Student: A tryptophan sits on a helix in this site, close to two acidic side chains. How does an antibody Fv meet such a surface? The target is a bacterial DUF1330 domain-containing protein.

Target sequence: MPEDPPPCTLVQLFLPLRGADGHPWPRTLFDGVRDELTTRFGGATAFLRAPAAGAWEDPGGEVQRDEVVLVEVMTDGLDRAWWADYRASLETRFAQQAVLIRAMAVERL

Starting Fv: VH: QVQLVQSGAEVKKPGSSVKVSCKASGGNVSSSYIHWVRQAPGQGLEWIGRILIRSGSPNYNQKFKGRATITADKSTSTAYMELSSLRSEDTAVYYCARIDISYGLAFGYWGQGTLVTVSS VL: QIQLTQSPSSLSASVGDRVTITCSASSSGILLYWYQQKPGKAPKAWIYYTENLLSGVPSRFSGSGSGTDYTLTISSLQPEDFATYYCQQLNFFTSTFGGGTKVEIK

Predicted starting complex, target first:
Amino acid sequence: MPEDPPPCTLVQLFLPLRGADGHPWPRTLFDGVRDELTTRFGGATAFLRAPAAGAWEDPGGEVQRDEVVLVEVMTDGLDRAWWADYRASLETRFAQQAVLIRAMAVERL
Amino acid sequence: QVQLVQSGAEVKKPGSSVKVSCKASGGNVSSSYIHWVRQAPGQGLEWIGRILIRSGSPNYNQKFKGRATITADKSTSTAYMELSSLRSEDTAVYYCARIDISYGLAFGYWGQGTLVTVSS
Amino acid sequence: QIQLTQSPSSLSASVGDRVTITCSASSSGILLYWYQQKPGKAPKAWIYYTENLLSGVPSRFSGSGSGTDYTLTISSLQPEDFATYYCQQLNFFTSTFGGGTKVEIK
């Protein structure tokens, strides 16, 4: 076993809840992302999270257009080529010009 | 408008290889996934693999891993599928297909098909 | 590897009949598509994301399902619907087609 573990990276994917027509995307799109990331990176880290919205606390207000579904996965290192390919797939599936993905170094305890 | 033009029909002997080309043209789609699907005479559709032209990264049906090689040439917008160690069971029409971004990952555009006949 | 089992493998029906084709997946959480193929031609995408018709697909077609069980329904069969129908699952890594259902008029 290596003396130093590989660097651990938390990757966050911000996916739109709704399409351009205002209707939510089917749940199976989000489940598919979770399942793909679980397959690629193991069963430890991928999950689907619905946004907690401030518009939710303002019942007379408009639903915010930036409602997002957060998907997180922990990885050993960061394969930038793989993520570029995966991001392109998400942009197609969710009809987006750009999907926000960010990566943060984290300490595995 | 999107077009996929494939190379012509081939007759091959068992044990040899075939390389089918698929030139994509037209359209201003954001992703250039090219999929390969085959259909033996009287049989159903069988997915072989796909490639994202932008990255050149292929994925394969496990059944074909080790025999199929999918590549792309970004400068000509052409994908290639090479199948080695051919057997008579590989006789089929080979299609390339491109996703239509208006319909998720659906294969909205298909090439005309390339008949590959494997016989001695 | 996700398996898709279509049923029936073939059927005969009269014009005007309601036709139902099933597709069972070996696991849940899939993106499911339907294709129509006529003899000698490439398949055509027909339904995406379980229930959404592609442009030009007649409204007599519908798709439904969730989990592992999916259906394609033709509410009133027309002569031009004579074809083979395939379900397909697709994710980032792989795709699988069902075995197909041949719909014959009569």

Tutor: Nothing here comes from an assay; structures and binding effects alike are model predictions. Numbering is sequential along each chain, without an antibody scheme.

That tryptophan, target W82, lies against light-chain F92 and F93, which also cover target E36. The other acid, target D85, meets heavy-chain Y33, R50 and L52. Each candidate is compared with the baseline, the best design so far.

Student: What does heavy-chain R50Y do?

Tutor: Predicted binding is weaker. The arginine forms a salt bridge with target D85, which neutral tyrosine cannot reproduce. That loss may matter in this baseline, but the candidate has no reliable pose to confirm it.

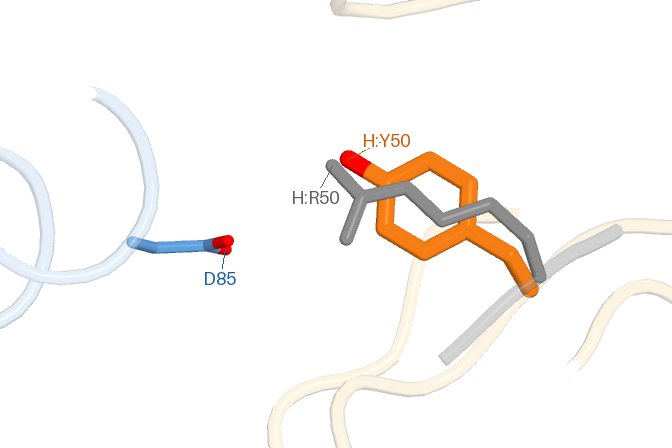
Heavy-chain R50Y is overlaid on the baseline pose near target D85, with the old side chain gray, the new one orange and target residues blue. Dashes in these pictures mark polar contacts in a single prediction; the discussion ignores those that don't recur across predictions.

Student: And heavy-chain G104S?

Tutor: It weakens predicted binding. This CDR-H3 glycine only grazes target T92, and the serine's placement is uncertain. Perhaps the loop needs glycine's small size or backbone freedom.

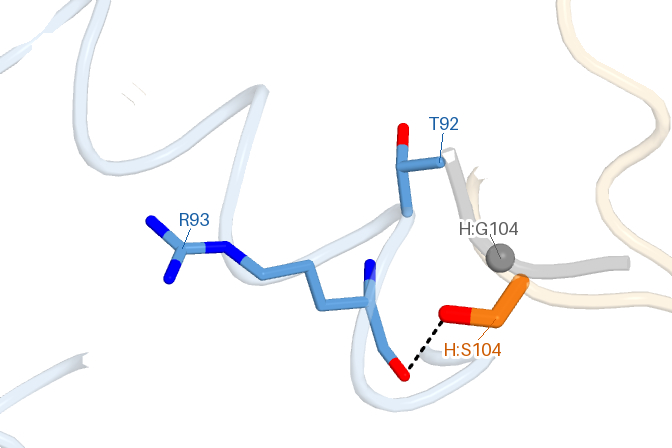
Heavy-chain G104S is shown with target T92 and R93.

Student: What about heavy-chain R50H + light-chain N91H?

Tutor: The pair is predicted to bind more weakly. Histidine, shorter than arginine and mostly neutral, is a poor substitute in the salt bridge to target D85. In the light chain, its ring might crowd target E36, where the asparagine rests. The pose is unresolved, and neither mutation can be singled out.

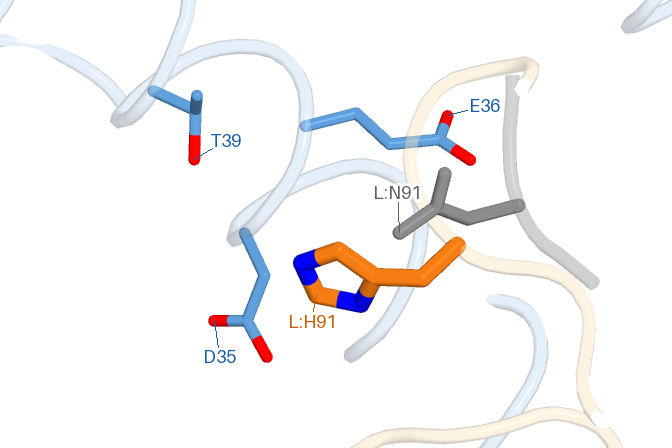
Light-chain N91H is overlaid on the baseline pose near target D35, E36 and T39.

Student: How does heavy-chain L52Y + light-chain Y49I fare?

Tutor: Weaker binding is predicted. In the baseline, the leucine lies against target D85, while the tyrosine contacts target L29 and hydrogen-bonds to the backbone of target R93. Isoleucine has no hydroxyl for that bond, a plausible cost, though with two mutations and no dependable pose the cause stays open.

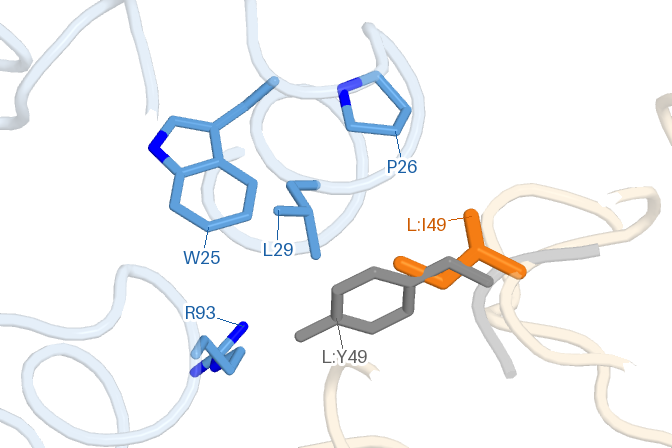
Light-chain Y49I appears with target W25, P26, L29 and R93.

Student: What happens with light-chain F92R?

Tutor: Predicted binding weakens. The phenylalanine nestles among target E36, W82, D85, Y86 and S89, and its backbone hydrogen-bonds to E36. Arginine might seem suited to the nearby acids, but it probably cannot replace the ring's broad packing. No trustworthy pose emerges.

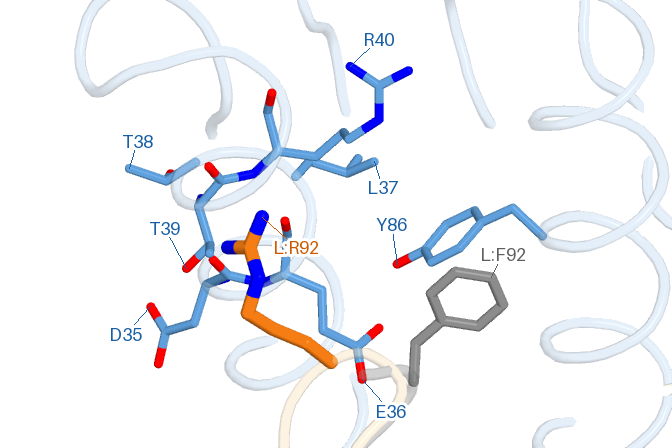
Light-chain F92R is overlaid on the baseline pose near target E36, T39, R40 and Y86.

Student: And heavy-chain S31Q + Y33L?

Tutor: This candidate's predicted binding is weaker. The serine has no consistent contact, whereas the tyrosine hydrogen-bonds to both the side chain and backbone of target D85 and touches target S89. Losing the tyrosine is the likelier cost, but this pair does not isolate it, and the new contacts are uncertain.

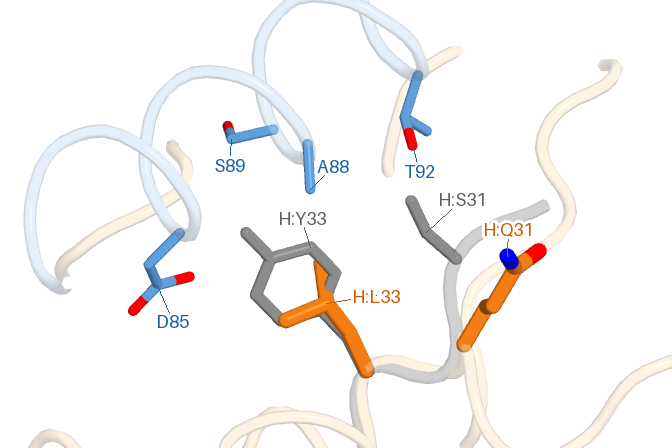
Heavy-chain S31Q + Y33L is overlaid on the baseline pose near target D85, A88, S89 and T92.

Student: What does heavy-chain S57N give?

Tutor: Predicted binding is about the same. Serine brushes target D85, and the longer asparagine also brushes target A81, apparently too lightly to matter. The baseline keeps serine.

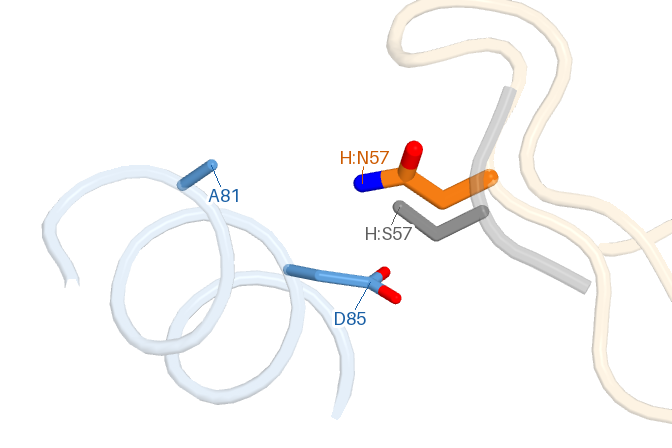
Heavy-chain S57N is shown with target A81 and D85.

Student: How about heavy-chain L105E + light-chain N91R?

Tutor: Together they weaken predicted binding. The leucine lies against target T92 and R93, and the asparagine against target E36. Each new charge looks complementary to a neighbor, yet the complex has no reliable pose. Opposite charges need suitable geometry to repay the cost of shedding water, which may be lacking at either position.

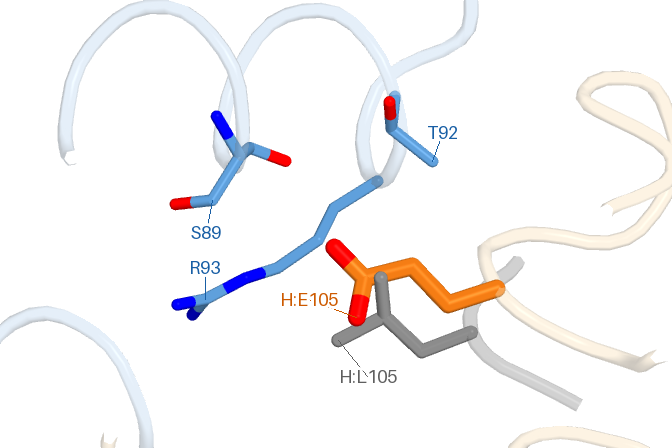
Heavy-chain L105E appears with target S89, T92 and R93.

Student: And light-chain N91T alone?

Tutor: Binding comes out weaker in the prediction. Branched threonine may fit less well than asparagine beside target E36 in this baseline, but its placement is uncertain, so the contacts offer no firm explanation.

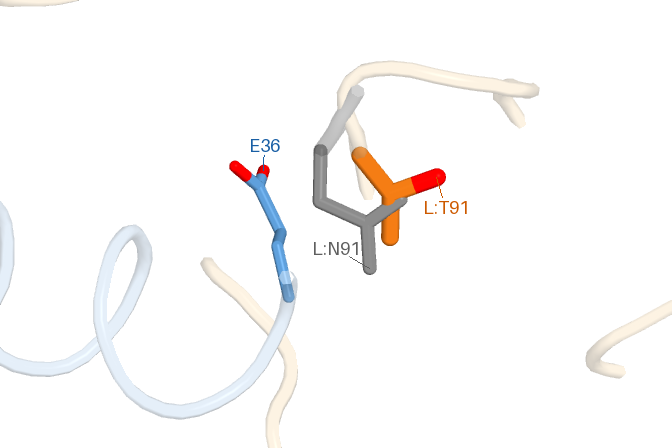
Light-chain N91T is shown beside target E36.

Student: What about heavy-chain S57K + light-chain Y49L?

Tutor: Predicted binding is weaker, with no dependable pose. The serine only skims target D85, while replacing the tyrosine removes the hydroxyl that bonds to the backbone of target R93. Both candidates lacking light-chain Y49 fare worse, which suggests it matters, although each carries another mutation.

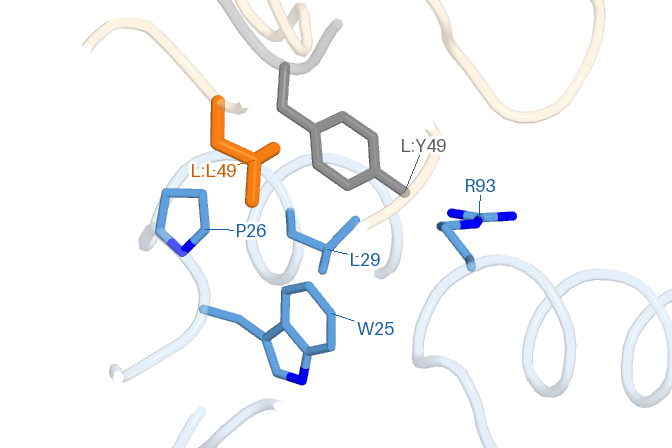
Light-chain Y49L appears with target W25, P26, L29 and R93.

Student: What does heavy-chain I101K do?

Tutor: Predicted binding is far stronger, and this candidate replaces the starting design as the baseline. Lysine rests against target T92, as isoleucine does. Its long hydrocarbon stem can preserve packing while its charged tip stays hydrated, which may suit an exposed spot.

The contacts do not explain so large a gain, however. The side chain of target D85 actually loses its salt bridge with heavy-chain R50 and its hydrogen bond with heavy-chain Y33, so neither seems indispensable.

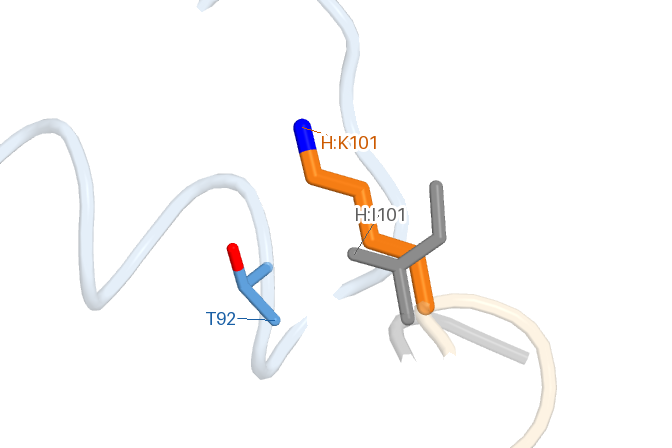
Heavy-chain I101K is shown beside target T92.

Student: And light-chain L31N?

Tutor: It makes predicted binding weaker. Leucine covers target T28 and L29. Asparagine keeps contact with T28 and adds a hydrogen bond to it, but lets go of L29. The polar bond apparently does not repay the lost nonpolar contact.

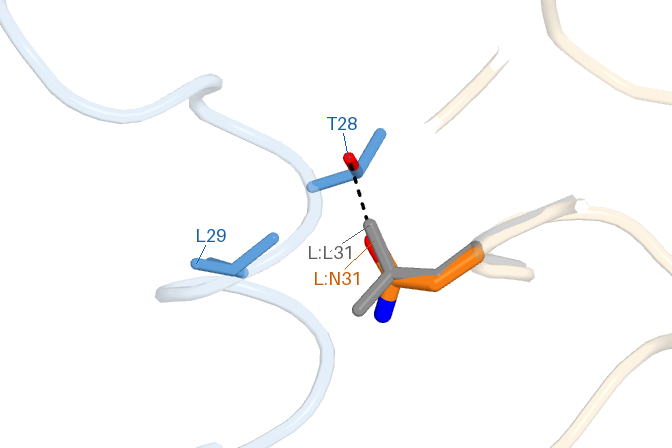
Light-chain L31N appears with target T28 and L29.

Student: How does heavy-chain Y33F + I99E fare?

Tutor: Stronger binding is predicted, and both mutations join the baseline. Phenylalanine trades tyrosine's hydrogen bond to the backbone of target D85 for packing against target D85, A88 and S89. The glutamate, like the isoleucine, only grazes target T92.

Elsewhere, heavy-chain K101 gains contact with target E91 and a hydrogen bond to the backbone of target Q96. Light-chain N91 and F93 ease away from target E36 and W82, respectively. The interface seems to shift, and neither mutation can take the credit alone.

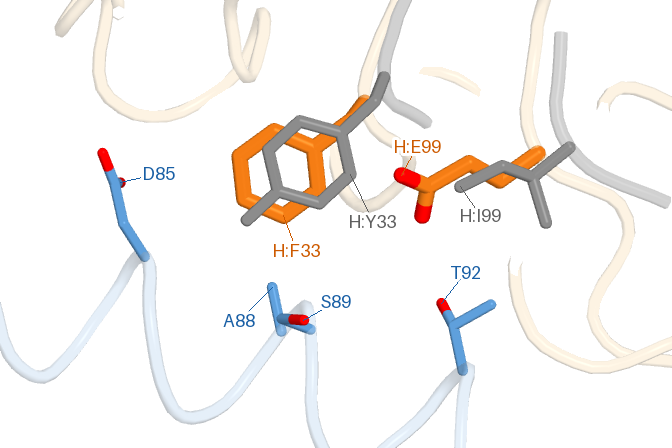
Heavy-chain Y33F + I99E is shown with target D85, A88, S89 and T92.

Student: What happens with heavy-chain F33L?

Tutor: Predicted binding becomes far weaker. The ring spans target D85, A88 and S89, whereas leucine holds no lasting contact. Heavy-chain K101 also loses its contacts with target E91 and Q96, though light-chain N91 settles back against target E36. Hydrophobicity alone seems insufficient here; the ring's reach and flat face probably matter.

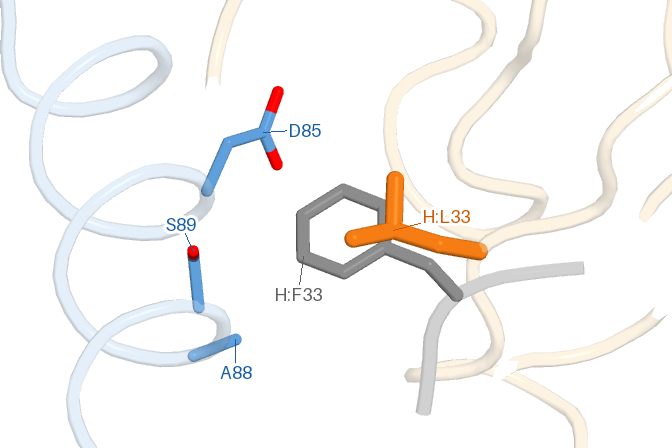
Heavy-chain F33L appears with target D85, A88 and S89.

Student: And heavy-chain L105A?

Tutor: It strengthens predicted binding and is carried forward. Leucine presses against target T92 and R93, which alanine scarcely reaches. Packing also lapses between heavy-chain F33 and target D85, and between heavy-chain K101 and target E91. These losses do not explain the gain; perhaps a smaller side chain lets CDR-H3 sit with less strain.

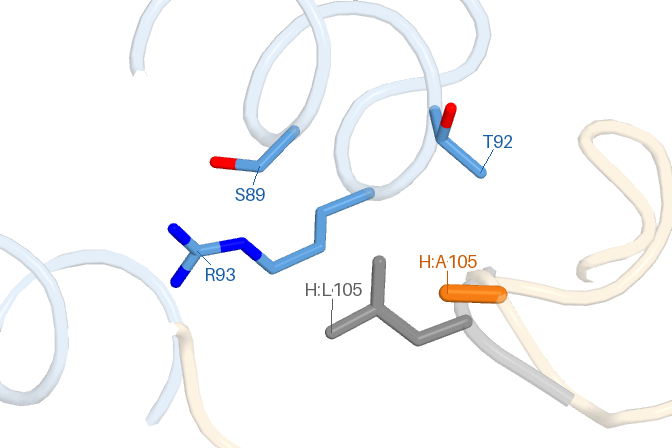
Heavy-chain L105A is shown with target S89, T92 and R93.

Student: What about light-chain G29S?

Tutor: Predicted binding hardly changes, so the baseline stands. Glycine has no regular partner, and serine only skims target D31, G32 and D35, as expected at the rim of an interface.

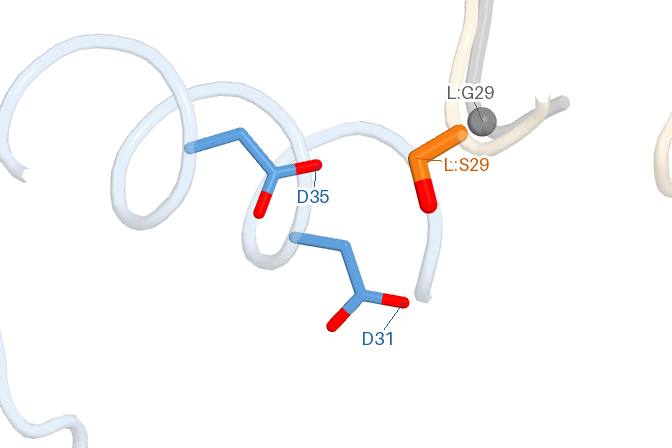
Light-chain G29S appears with target D31 and D35.

Student: What does light-chain E51D + N91T give?

Tutor: The pair leaves predicted binding about level and is not kept. Neither acid at light-chain position 51 engages the target steadily, and threonine grazes target E36 just as asparagine now does. Light-chain N91T alone is unfavorable in the starting design, so its effect seems to depend on the surrounding sequence.

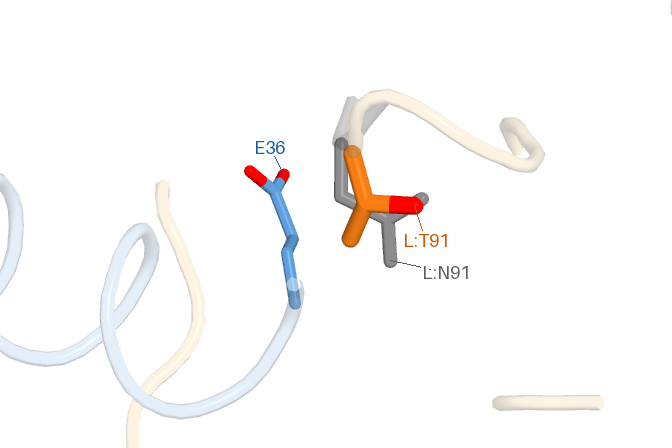
Light-chain N91T is drawn next to target E36.

Student: Which design is best overall?

Tutor: The one with heavy-chain Y33F + I99E + I101K + L105A and an unchanged light chain. Its predicted binding is far stronger than the starting design's, and its interface is modelled with confidence.

Final Fv: VH: QVQLVQSGAEVKKPGSSVKVSCKASGGNVSSSFIHWVRQAPGQGLEWIGRILIRSGSPNYNQKFKGRATITADKSTSTAYMELSSLRSEDTAVYYCAREDKSYGAAFGYWGQGTLVTVSS VL: QIQLTQSPSSLSASVGDRVTITCSASSSGILLYWYQQKPGKAPKAWIYYTENLLSGVPSRFSGSGSGTDYTLTISSLQPEDFATYYCQQLNFFTSTFGGGTKVEIK

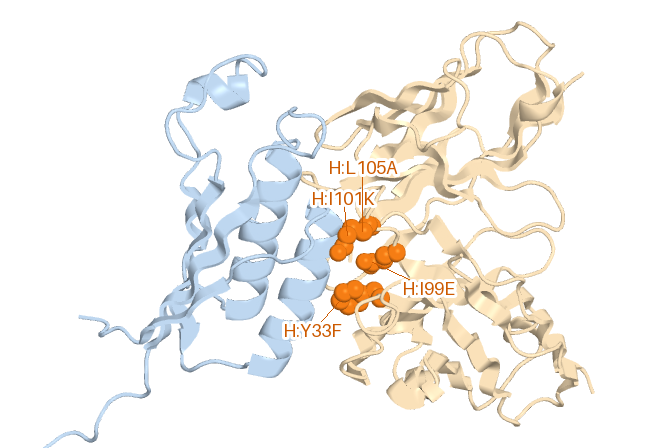
The whole final complex shows the target in pale blue and the binder in pale orange, with side chains that differ from the start as orange spheres.

Student: So what does this target want from a binder?

Tutor: The predictions favor aromatic and nonpolar packing on its helices, supported by hydrogen bonds involving backbone atoms. Light-chain F92 supplies a ring among target E36, W82 and Y86, with light-chain F93 alongside on target E36 and T39. Light-chain L31 covers target T28 and L29. Light-chain Y49 offers a ring to target W25 and L29 and a hydrogen bond to the backbone of target R93.

In the heavy chain, they favor an aromatic F33 against target A88 and S89, and a long, charged K101 that lies along target T92 and A95 and bonds to the backbone of target Q96. Heavy-chain L52 and S55 meet target D85 through packing and a hydrogen bond, respectively. Small residues suit heavy-chain positions 104 and 105, while the separate contribution of heavy-chain E99 is unknown.

The predictions argue against giving up the rings at heavy-chain 33 and light-chain 92, and probably light-chain 49. They also disfavor asparagine at light-chain 31 and tyrosine in place of heavy-chain R50, and they give little reason to add a charge merely because an opposite one lies nearby.